Engineer: The target is a bacterial toxin of the BrnT family. Its sequence is: MFPSEEFDWDAGNRNKNWDKHGVSDKEAEQVFTNIPLVTSKDVKHSTAEKRYKCLGQTQQGRLLFVSFTIRNNKIRVISARDQDKKERSMYGKEIKKTS

The starting nanobody is: QVQLQESGGGLVQAGGSLRLSCAGSGRLSDLSLVAWFRQAPGKEREFVSSIRTSNDFTVYRDSVKGRFTIARDNAANAVYLQMNSLKPEDTAVYYCAAYSLRELENYWGQGTQVTVSS

Computed backbone of the complex, before any changes:
């Protein structure tokens, strides 16, 4: 099975999105294997460590918002949840651009 | 801006094999992900396989596991999809896609047709 070498999971973030939002760590990872990703820098919350927000989807088509940072060349998921209505509208426009 | 170009599609009988190639106008190793998608007539585009360029981790759609292999060749600046044991259900236009975390951009190729006859 695939190890999570590209992802920075530890006790501080493992399973937290399942507990809060019903999003498994595996589902959050899948967002980064699917295209398109609508990504922006989180300028307001980027202090010493760059933070990003992205909209994407799982392999099964679940539409997610994921906030993350890059730590030691690994993706550290901060938050992962279902997209809200505005986010789904925005992401849907990007999907249609690629068709 | 990276431009992606697929090649290697064609007509093949069920049980046969094809290898698709994806070439880029820039270095594919500078991208975060390279992936293959496919779209059959009347269906939505669906994920097939992906490879992360930093460590070559691969992911496959369940229906292609064990039959398809994605691989990267940095010297050739290409990503390949080896498709074995092809089934009529694999008939689709196959698209190479990529994502760059550095540029925050998605890139898509134009697609290559794969047709599997029984």
């Amino acid at each position: 099975m695939f190890p999570s070498e590209e992802f920075d999971w530890d006790a501080g973030n493992r399973n937290k999105n399942w507990d809060k939002h019903g999003v498994s760590d595996k589902e959050a990872e899948q967002v980064f294997t699917n295209i398109p990703l609508v990504t922006s820098k989180d300028v307001k919350h980027s202090t010493a460590e760059k933070r990003y927000k992205c909209l994407g989807q799982t392999q099964q088509g679940r539409l997610l918002f994921v906030s993350f940072t890059i730590r030691n060349n690994k993706i550290r998921v901060i938050s992962a949840r279902d997209q809200d209505k505005k986010e789904r509208s925005m992401y849907g426009k990007e999907i249609k651009k690629t068709s | 801006q990276v431009q992606l170009q697929e090649s290697g599609g064609g007509l093949v009988q069920a049980g046969g094999s094809l290898r698709l190639s994806c070439a880029g106008s820039g270095r594919l190793s500078d991208l975060s992900l390279v992936a293959w998608f496919r779209q059959a007539p009347g269906k939505e585009r669906e994920f097939v396989s992906s490879i992360r360029t930093s460590n070559d981790f691969t992911v496959y759609r369940d229906s292609v596991k064990g039959r398809f292999t994605i691989a990267r060749d940095n010297a050739a600046n290409a990503v390949y999809l080896q498709m074995n044991s092809l089934k009529p259900e694999d008939t689709a236009v196959y698209y190479c896609a990529a994502y760059s975390l550095r540029e925050l951009e998605n890139y898509w190729g134009q697609g290559t047709q794969v047709t599997v006859s029984s």

Where is the site?

Analyst: It spans the target's N-terminal loop around Glu5, helical Phe32 and Thr33, the loop from Asn34 to Leu37, strand residues including Thr39, Tyr52 and Phe68, and the C-terminal end. Numbering is sequential along each chain, with no antibody scheme. All structures and binding effects here are computed, not measured, and may be mistaken.

Engineer: The starting nanobody has no reliable placement, so its contacts are unknown. What do R52K in CDR2 and Y99E and L104M in CDR3 do?

Analyst: That mutant comes out behind in the prediction. It has no reliable placement either, so contacts cannot explain why.

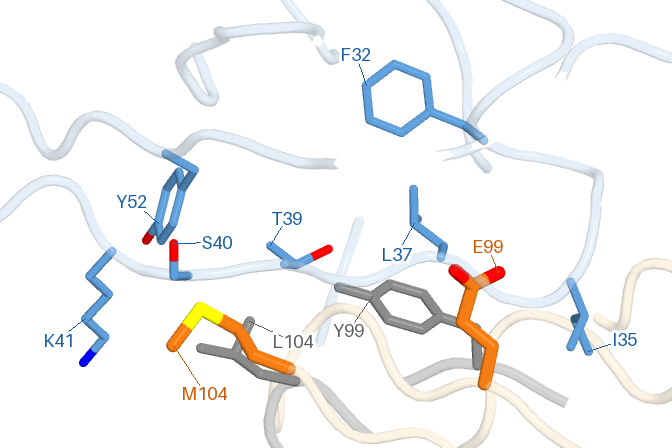
L104M and Y99E near target Leu37, Thr39 and Tyr52, with old side chains gray, new ones orange and target residues blue. In every panel, a dashed line is a polar contact in that particular model; the description keeps to bonds found in a majority of the models.

Engineer: What about L33P in CDR1 with S50N in CDR2, again from the start?

Analyst: Predicted binding is greatly improved, making this the best design so far. Binder Pro33 rests against target Thr33 and Ile35, while Asn50 hydrogen-bonds to that threonine's backbone. Proline's rigidity may steady CDR1, though the mutations arrive together.

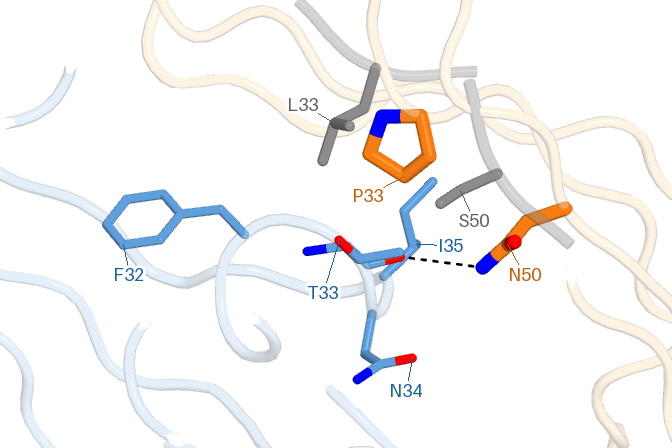
L33P and S50N beside target Thr33, Asn34 and Ile35.

Engineer: In CDR3, Leu101 contacts target Phe68, Ile70 and Ile75, and Leu104 contacts target Thr39 and Tyr52. How do L101F and L104F fare?

Analyst: They are predicted to diminish binding. Phe104 keeps the same partners and binder Asn106 gains a hydrogen bond to target Glu94, but Phe101 moves to target Pro3 and Phe32. Leaving the hydrophobic patch around Phe68 may be the cost.

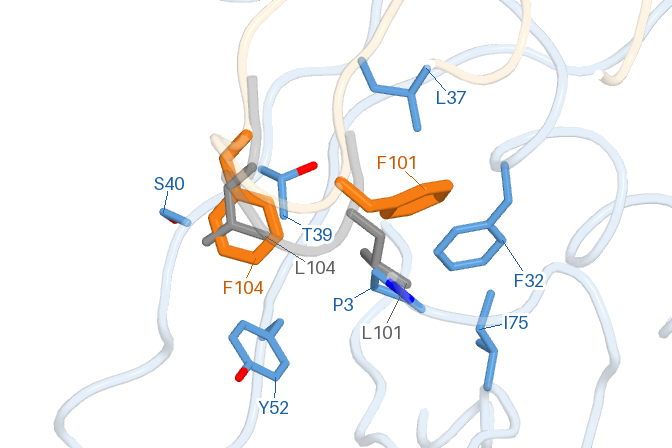
L101F and L104F with target Pro3, Phe32, Thr39 and Tyr52.

Engineer: Next are D30N and R52H. Asp30 in CDR1 has no steady partner, while Arg52 forms a salt bridge with target Glu5 and a hydrogen bond to target Thr33.

Analyst: The mutant falls far behind in the prediction, with no dependable docking. Histidine is shorter and mostly uncharged, so it probably cannot replace arginine's links.

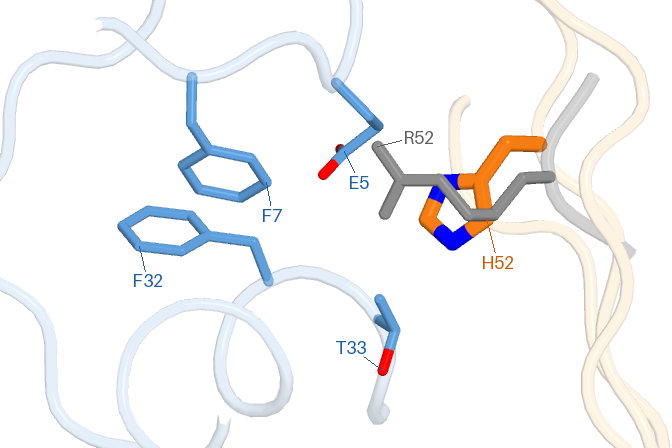
R52H near target Glu5, Phe32 and Thr33.

Engineer: And R52L with N55V? Arg52 has those same links, and Asn55 only grazes target Pro3.

Analyst: Predicted binding is sharply reduced, and the placement is again uncertain. Leucine offers neither charge nor side-chain hydrogen bonds, a plausible cause, though Val55 could contribute.

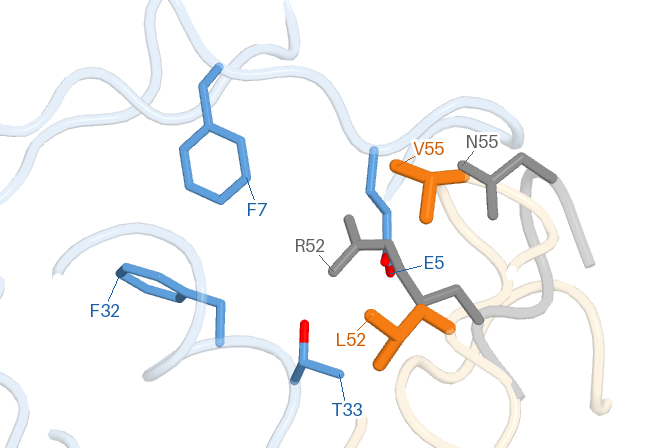
R52L and N55V laid onto the earlier design's pose, near target Glu5 and Thr33.

Engineer: What if those same residues take R52M and N55S?

Analyst: This comes out behind in the prediction, though less severely. Met52 lies against target Pro3 and Thr33, and Ser55 brushes target Pro3 and Glu5. Flexible methionine may preserve some of arginine's packing without its polar links.

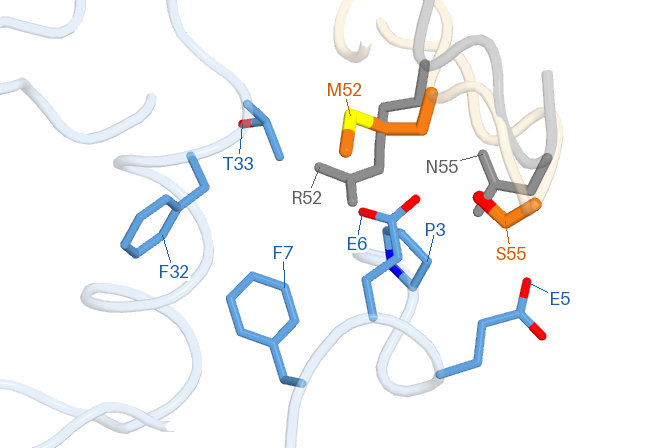
R52M and N55S with target Pro3, Glu5 and Thr33.

Engineer: Val59 in CDR2 lightly touches target Gln59, and Leu104 sits against target Thr39 and Tyr52. What happens with V59I and L104V?

Analyst: They are predicted to diminish binding greatly, leaving no trustworthy arrangement. Valine may be too short to reach the target's strands, but Ile59's share is unknown.

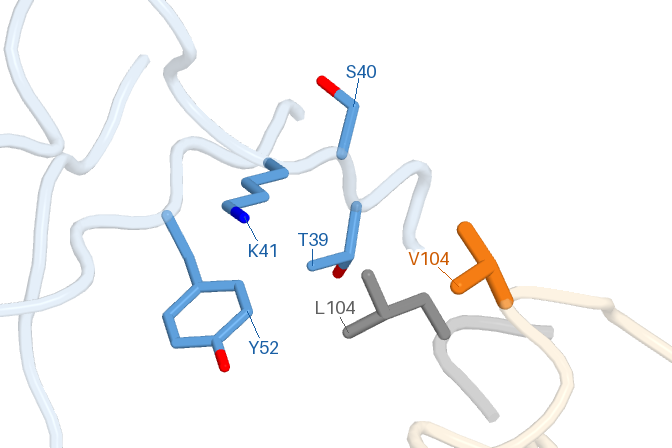
L104V near target Thr39 and Tyr52.

Engineer: How about D30L and A98W? Asp30 lacks a steady contact, and Ala98 in CDR3 just reaches target Ile35.

Analyst: That mutant is far behind in the prediction and cannot be placed reliably. Tryptophan might crowd a position suited to alanine.

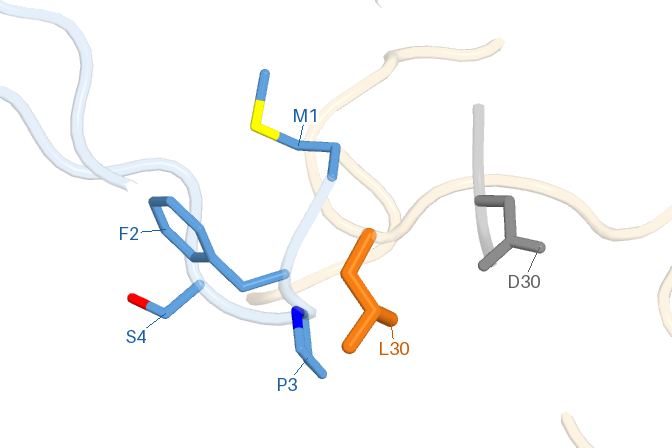
D30L laid onto the earlier design's pose, near target Met1 through Ser4.

Engineer: In CDR2, Thr53 has no steady partner and Ser54 lies against target Glu5. What do T53R and S54R give?

Analyst: Predicted binding is improved, and this becomes the best design so far. Arg53 contacts target Glu6 and hydrogen-bonds to it through its own backbone, while Arg54 forms a salt bridge with target Glu5. Fuller contact with this acidic stretch probably helps, though neither mutation is isolated.

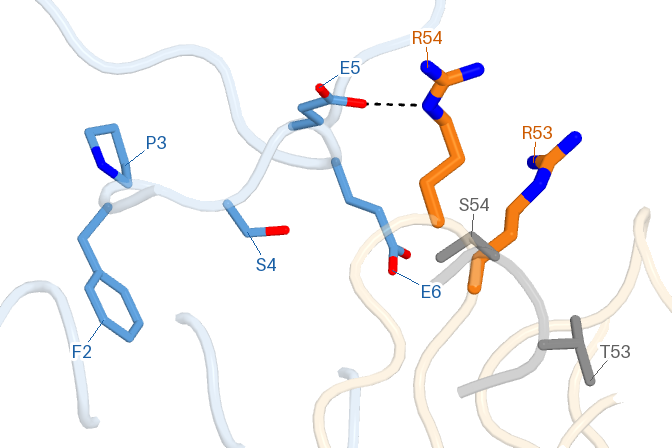
T53R and S54R beside target Glu5 and Glu6.

Engineer: Now Arg52 rests on target Thr33, Arg53 holds target Glu6, and Asn55 has no steady partner. What about R52N, R53K and N55Y?

Analyst: Together they come out behind in the prediction. The nanobody shifts: Asn52 keeps target Thr33, Lys53 switches to target Glu5, and Tyr55 finds no lasting contact. Binder Ser32 gains a hydrogen bond to Glu5, but Leu101 loses target Ile70. These trades leave the cause unclear.

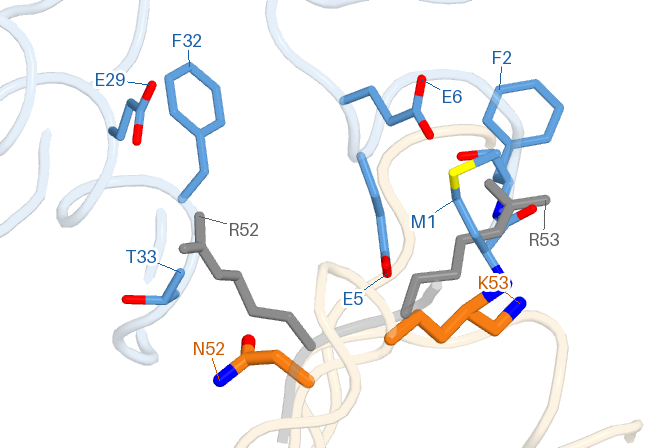
R52N and R53K with target Glu5, Glu6 and Thr33.

Engineer: Consider S32R and Y99I. Ser32 in CDR1 grazes target Glu6, while Tyr99 lies on target Leu37 and hydrogen-bonds to target Thr39.

Analyst: Predicted binding is greatly reduced. Arg32 hydrogen-bonds to target Asn73, and Ile99 contacts target Ile35 and Leu37 but cannot bond to Thr39. Binder Pro33 also loses Ile35, and Leu101 loses target Ile70. The missing tyrosine hydroxyl may be part of the reason.

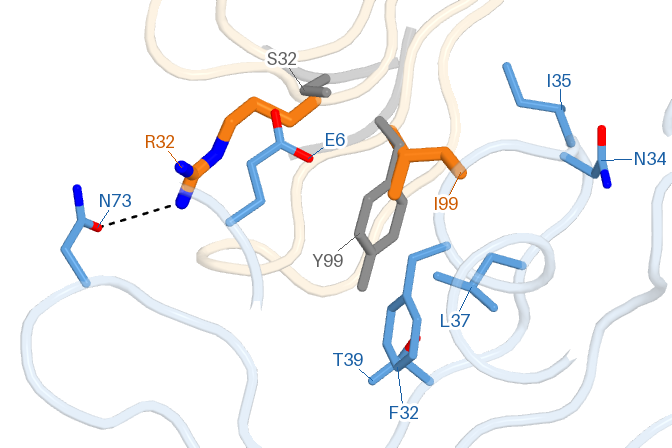
Y99I and S32R with target Ile35, Leu37, Thr39 and Asn73.

Engineer: What of P33I and L104Y? Pro33 meets target Thr33 and Ile35, and Leu104 meets target Thr39 and Tyr52.

Analyst: The prediction puts this mutant far behind, without a settled placement. Losing proline's rigidity or accommodating tyrosine's hydroxyl could each be responsible.

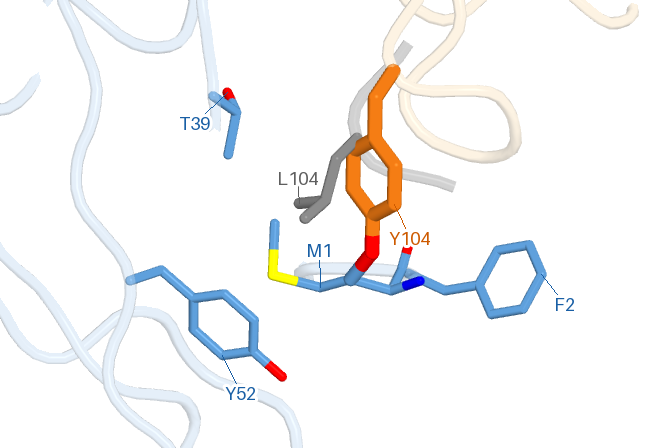
L104Y near target Thr39 and Tyr52.

Engineer: Then come Y99Q and N106D in CDR3. Tyr99 engages target Leu37 and Thr39, while Asn106 touches target Pro36 and hydrogen-bonds to Leu37's backbone.

Analyst: They are predicted to diminish binding sharply, and no reliable complex emerges. Glutamine lacks the aromatic ring, and aspartate cannot donate a side-chain hydrogen bond, so both may loosen the hold around Leu37.

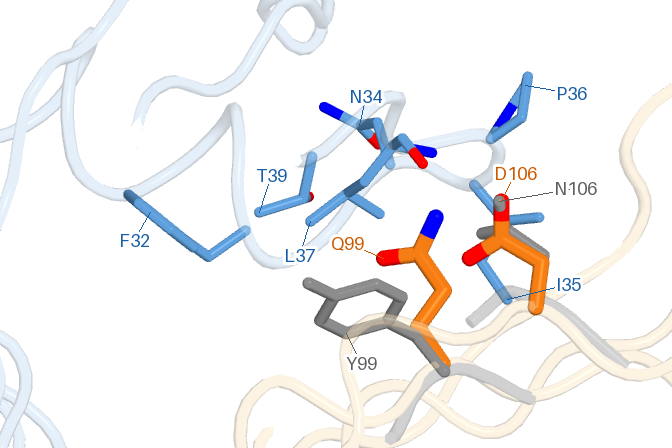
Y99Q and N106D laid onto the earlier design's pose, near target Pro36, Leu37 and Thr39.

Engineer: How do S32D, L101W and L104F compare? Ser32 brushes target Glu6, Leu101 contacts target Phe68, Ile70 and Ile75, and Leu104 contacts target Thr39 and Tyr52.

Analyst: The mutant comes out ahead in the prediction and is now the best design so far. The nanobody shifts, with Trp101 spanning target Phe2, Phe32, Leu37, Thr39 and Phe68. Phe104 adds target Ser40, Asp32 has no steady partner, and CDR2 gains contacts with target Glu5. Unlike Phe101 earlier, tryptophan reaches Phe32 while keeping Phe68, which may explain the difference.

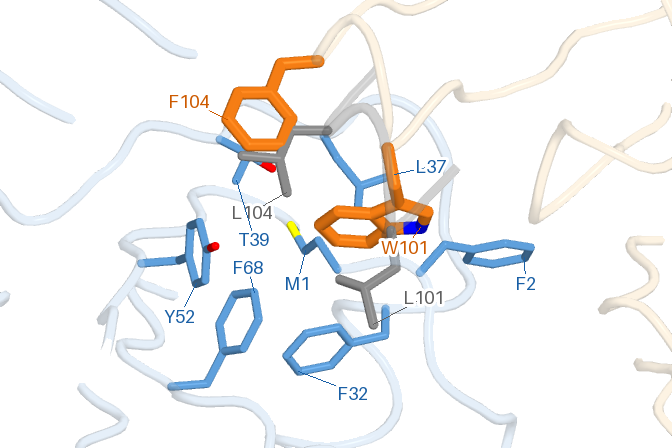
L101W and L104F with target Phe2, Phe32, Leu37, Tyr52 and Phe68.

Engineer: What about R53S, F104L and N106I? Arg53 hydrogen-bonds to target Glu5 and the Pro3 backbone. Phe104 covers target Thr39, Ser40 and Tyr52. Asn106 touches target Pro36 and bonds to target Glu94 and the Leu37 backbone.

Analyst: Predicted binding is much reduced, and the docking becomes uncertain. Leu104 served in earlier designs, so I suspect the lost side-chain hydrogen bonds at 53 and 106.

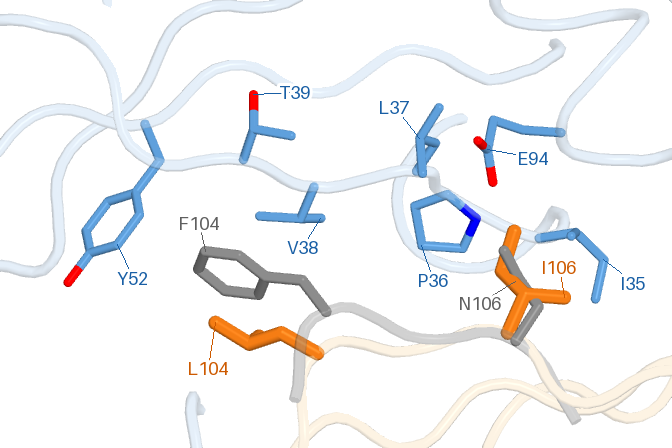
N106I and F104L near target Pro36, Leu37, Tyr52 and Glu94.

Engineer: Ala35 in CDR1 grazes target Ile35, and Arg54 has a salt bridge and a backbone hydrogen bond to target Glu5. What do A35D and R54Y do?

Analyst: They leave the mutant far behind in the prediction, with no dependable placement. A charge beside hydrophobic Ile35 is probably costly, and tyrosine may fit poorly beside Glu5.

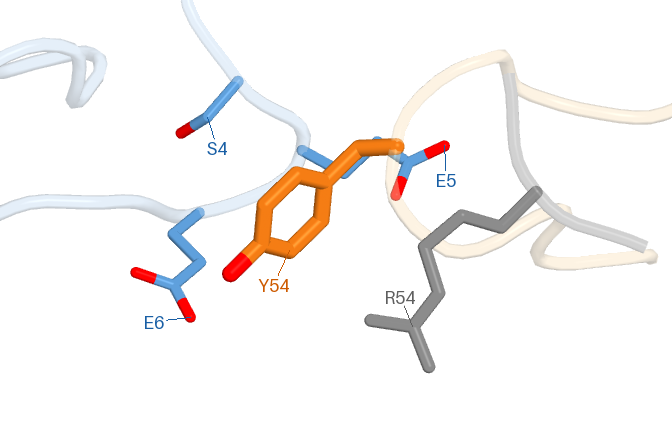
R54Y laid onto the earlier design's pose, near target Ser4, Glu5 and Glu6.

Engineer: And P33I with N50L? Pro33 contacts target Thr33 and Ile35, and Asn50 bonds to that threonine's backbone.

Analyst: Predicted binding is reduced. Ile33 keeps proline's partners, but Leu50 only skims target Thr33 through Ile35. The nanobody shifts, giving Arg52 a salt bridge to target Glu5 while framework Arg45 loses target Thr98. The missing hydrogen bond at 50 may matter.

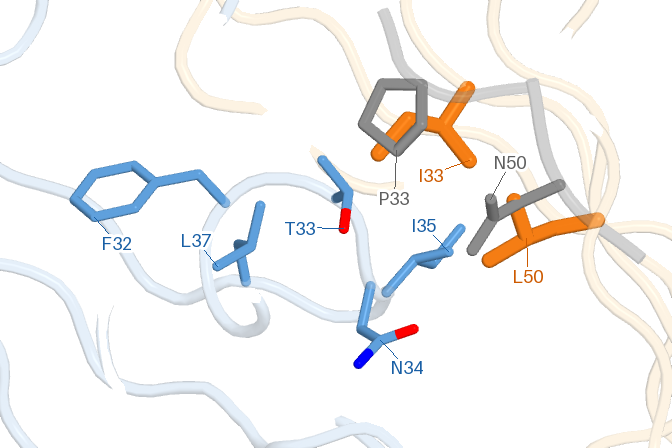
P33I and N50L beside target Thr33, Asn34 and Ile35.

Engineer: N50S and R54S restore starting residues. Asn50 bonds to the target's Thr33 backbone, and Arg54 pairs with target Glu5. What follows?

Analyst: They are predicted to boost binding, giving a new best design so far. Ser50 keeps the hydrogen bond, and Ser54 bonds to Glu5 through both backbone and side chain. Binder Phe47 gains target Asn34 and Arg52 gains target Phe32, though Arg45 loses a bond to target Thr98. Smaller side chains may let CDR2 settle closer, and the salt bridge at 54 appears dispensable.

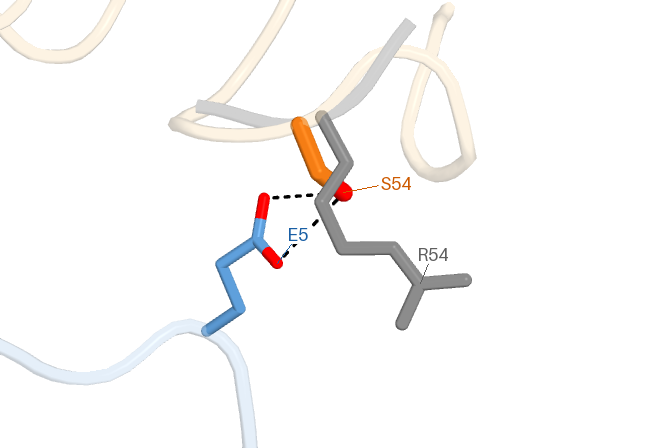
R54S beside target Glu5.

Engineer: What about R53L and W101P? Arg53 contacts target Met1 and Glu5 and bonds to the Phe2 and Pro3 backbone. Trp101 fills the patch around target Phe2, Phe32, Leu37 and Phe68.

Analyst: Predicted binding is greatly reduced. Leu53 has no steady partner, Pro101 reaches only target Met1 and Phe2, and binder Arg52 loses target Ser4, Glu5 and Phe32. Phe104 picks up target Lys41, which apparently cannot offset weakening both loops.

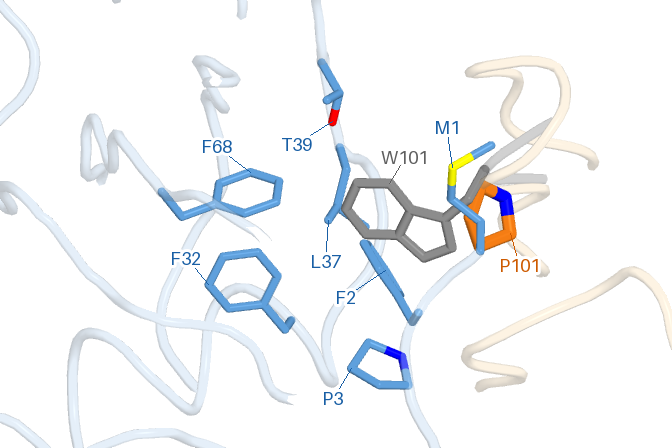
W101P with target Met1, Phe2, Phe32, Leu37 and Phe68.

Engineer: Which design is best overall?

Analyst: The one carrying S32D, L33P, T53R, L101W and L104F, with serines restored at 50 and 54. It comes out far ahead of the start in the prediction, with a confidently modelled interface. Its sequence is: QVQLQESGGGLVQAGGSLRLSCAGSGRLSDLDPVAWFRQAPGKEREFVSSIRRSNDFTVYRDSVKGRFTIARDNAANAVYLQMNSLKPEDTAVYYCAAYSWREFENYWGQGTQVTVSS

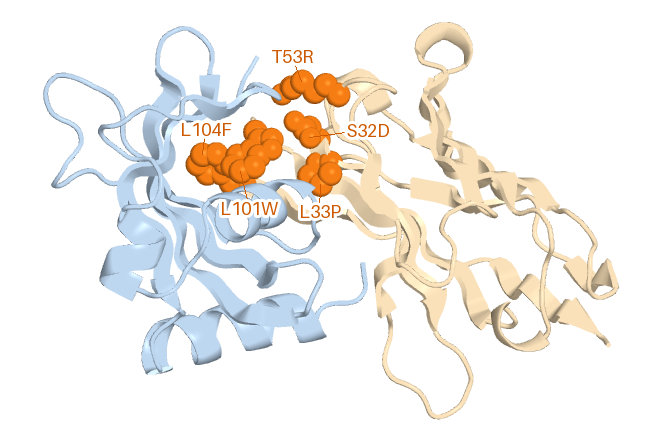
The final complex, with the target pale blue, the binder pale orange and side chains that differ from the start as orange spheres.

Engineer: So what does this target want from a binder?

Analyst: In CDR3, the predictions favor tryptophan at 101 for the target's hydrophobic patch around Phe32 and Phe68, and phenylalanine or leucine at 104 against target Thr39 and Tyr52. Tyr99 and Asn106 add packing and hydrogen bonds around target Leu37, Thr39 and Glu94.

In CDR2, they favor arginines at 52 and 53, bonding to the target's backbone near its N-terminus and Phe32, and small polar residues at 50 and 54 for target Thr33 and Glu5. Binder Pro33 and framework Phe37 and Trp108 enclose target Ile35.

They disfavor replacing those arginines, removing the hydrogen-bonding groups at 50, 99 or 106, shrinking 101, or placing charge or bulk near target Ile35. Because the mutations always come in groups, each single-position preference remains an inference.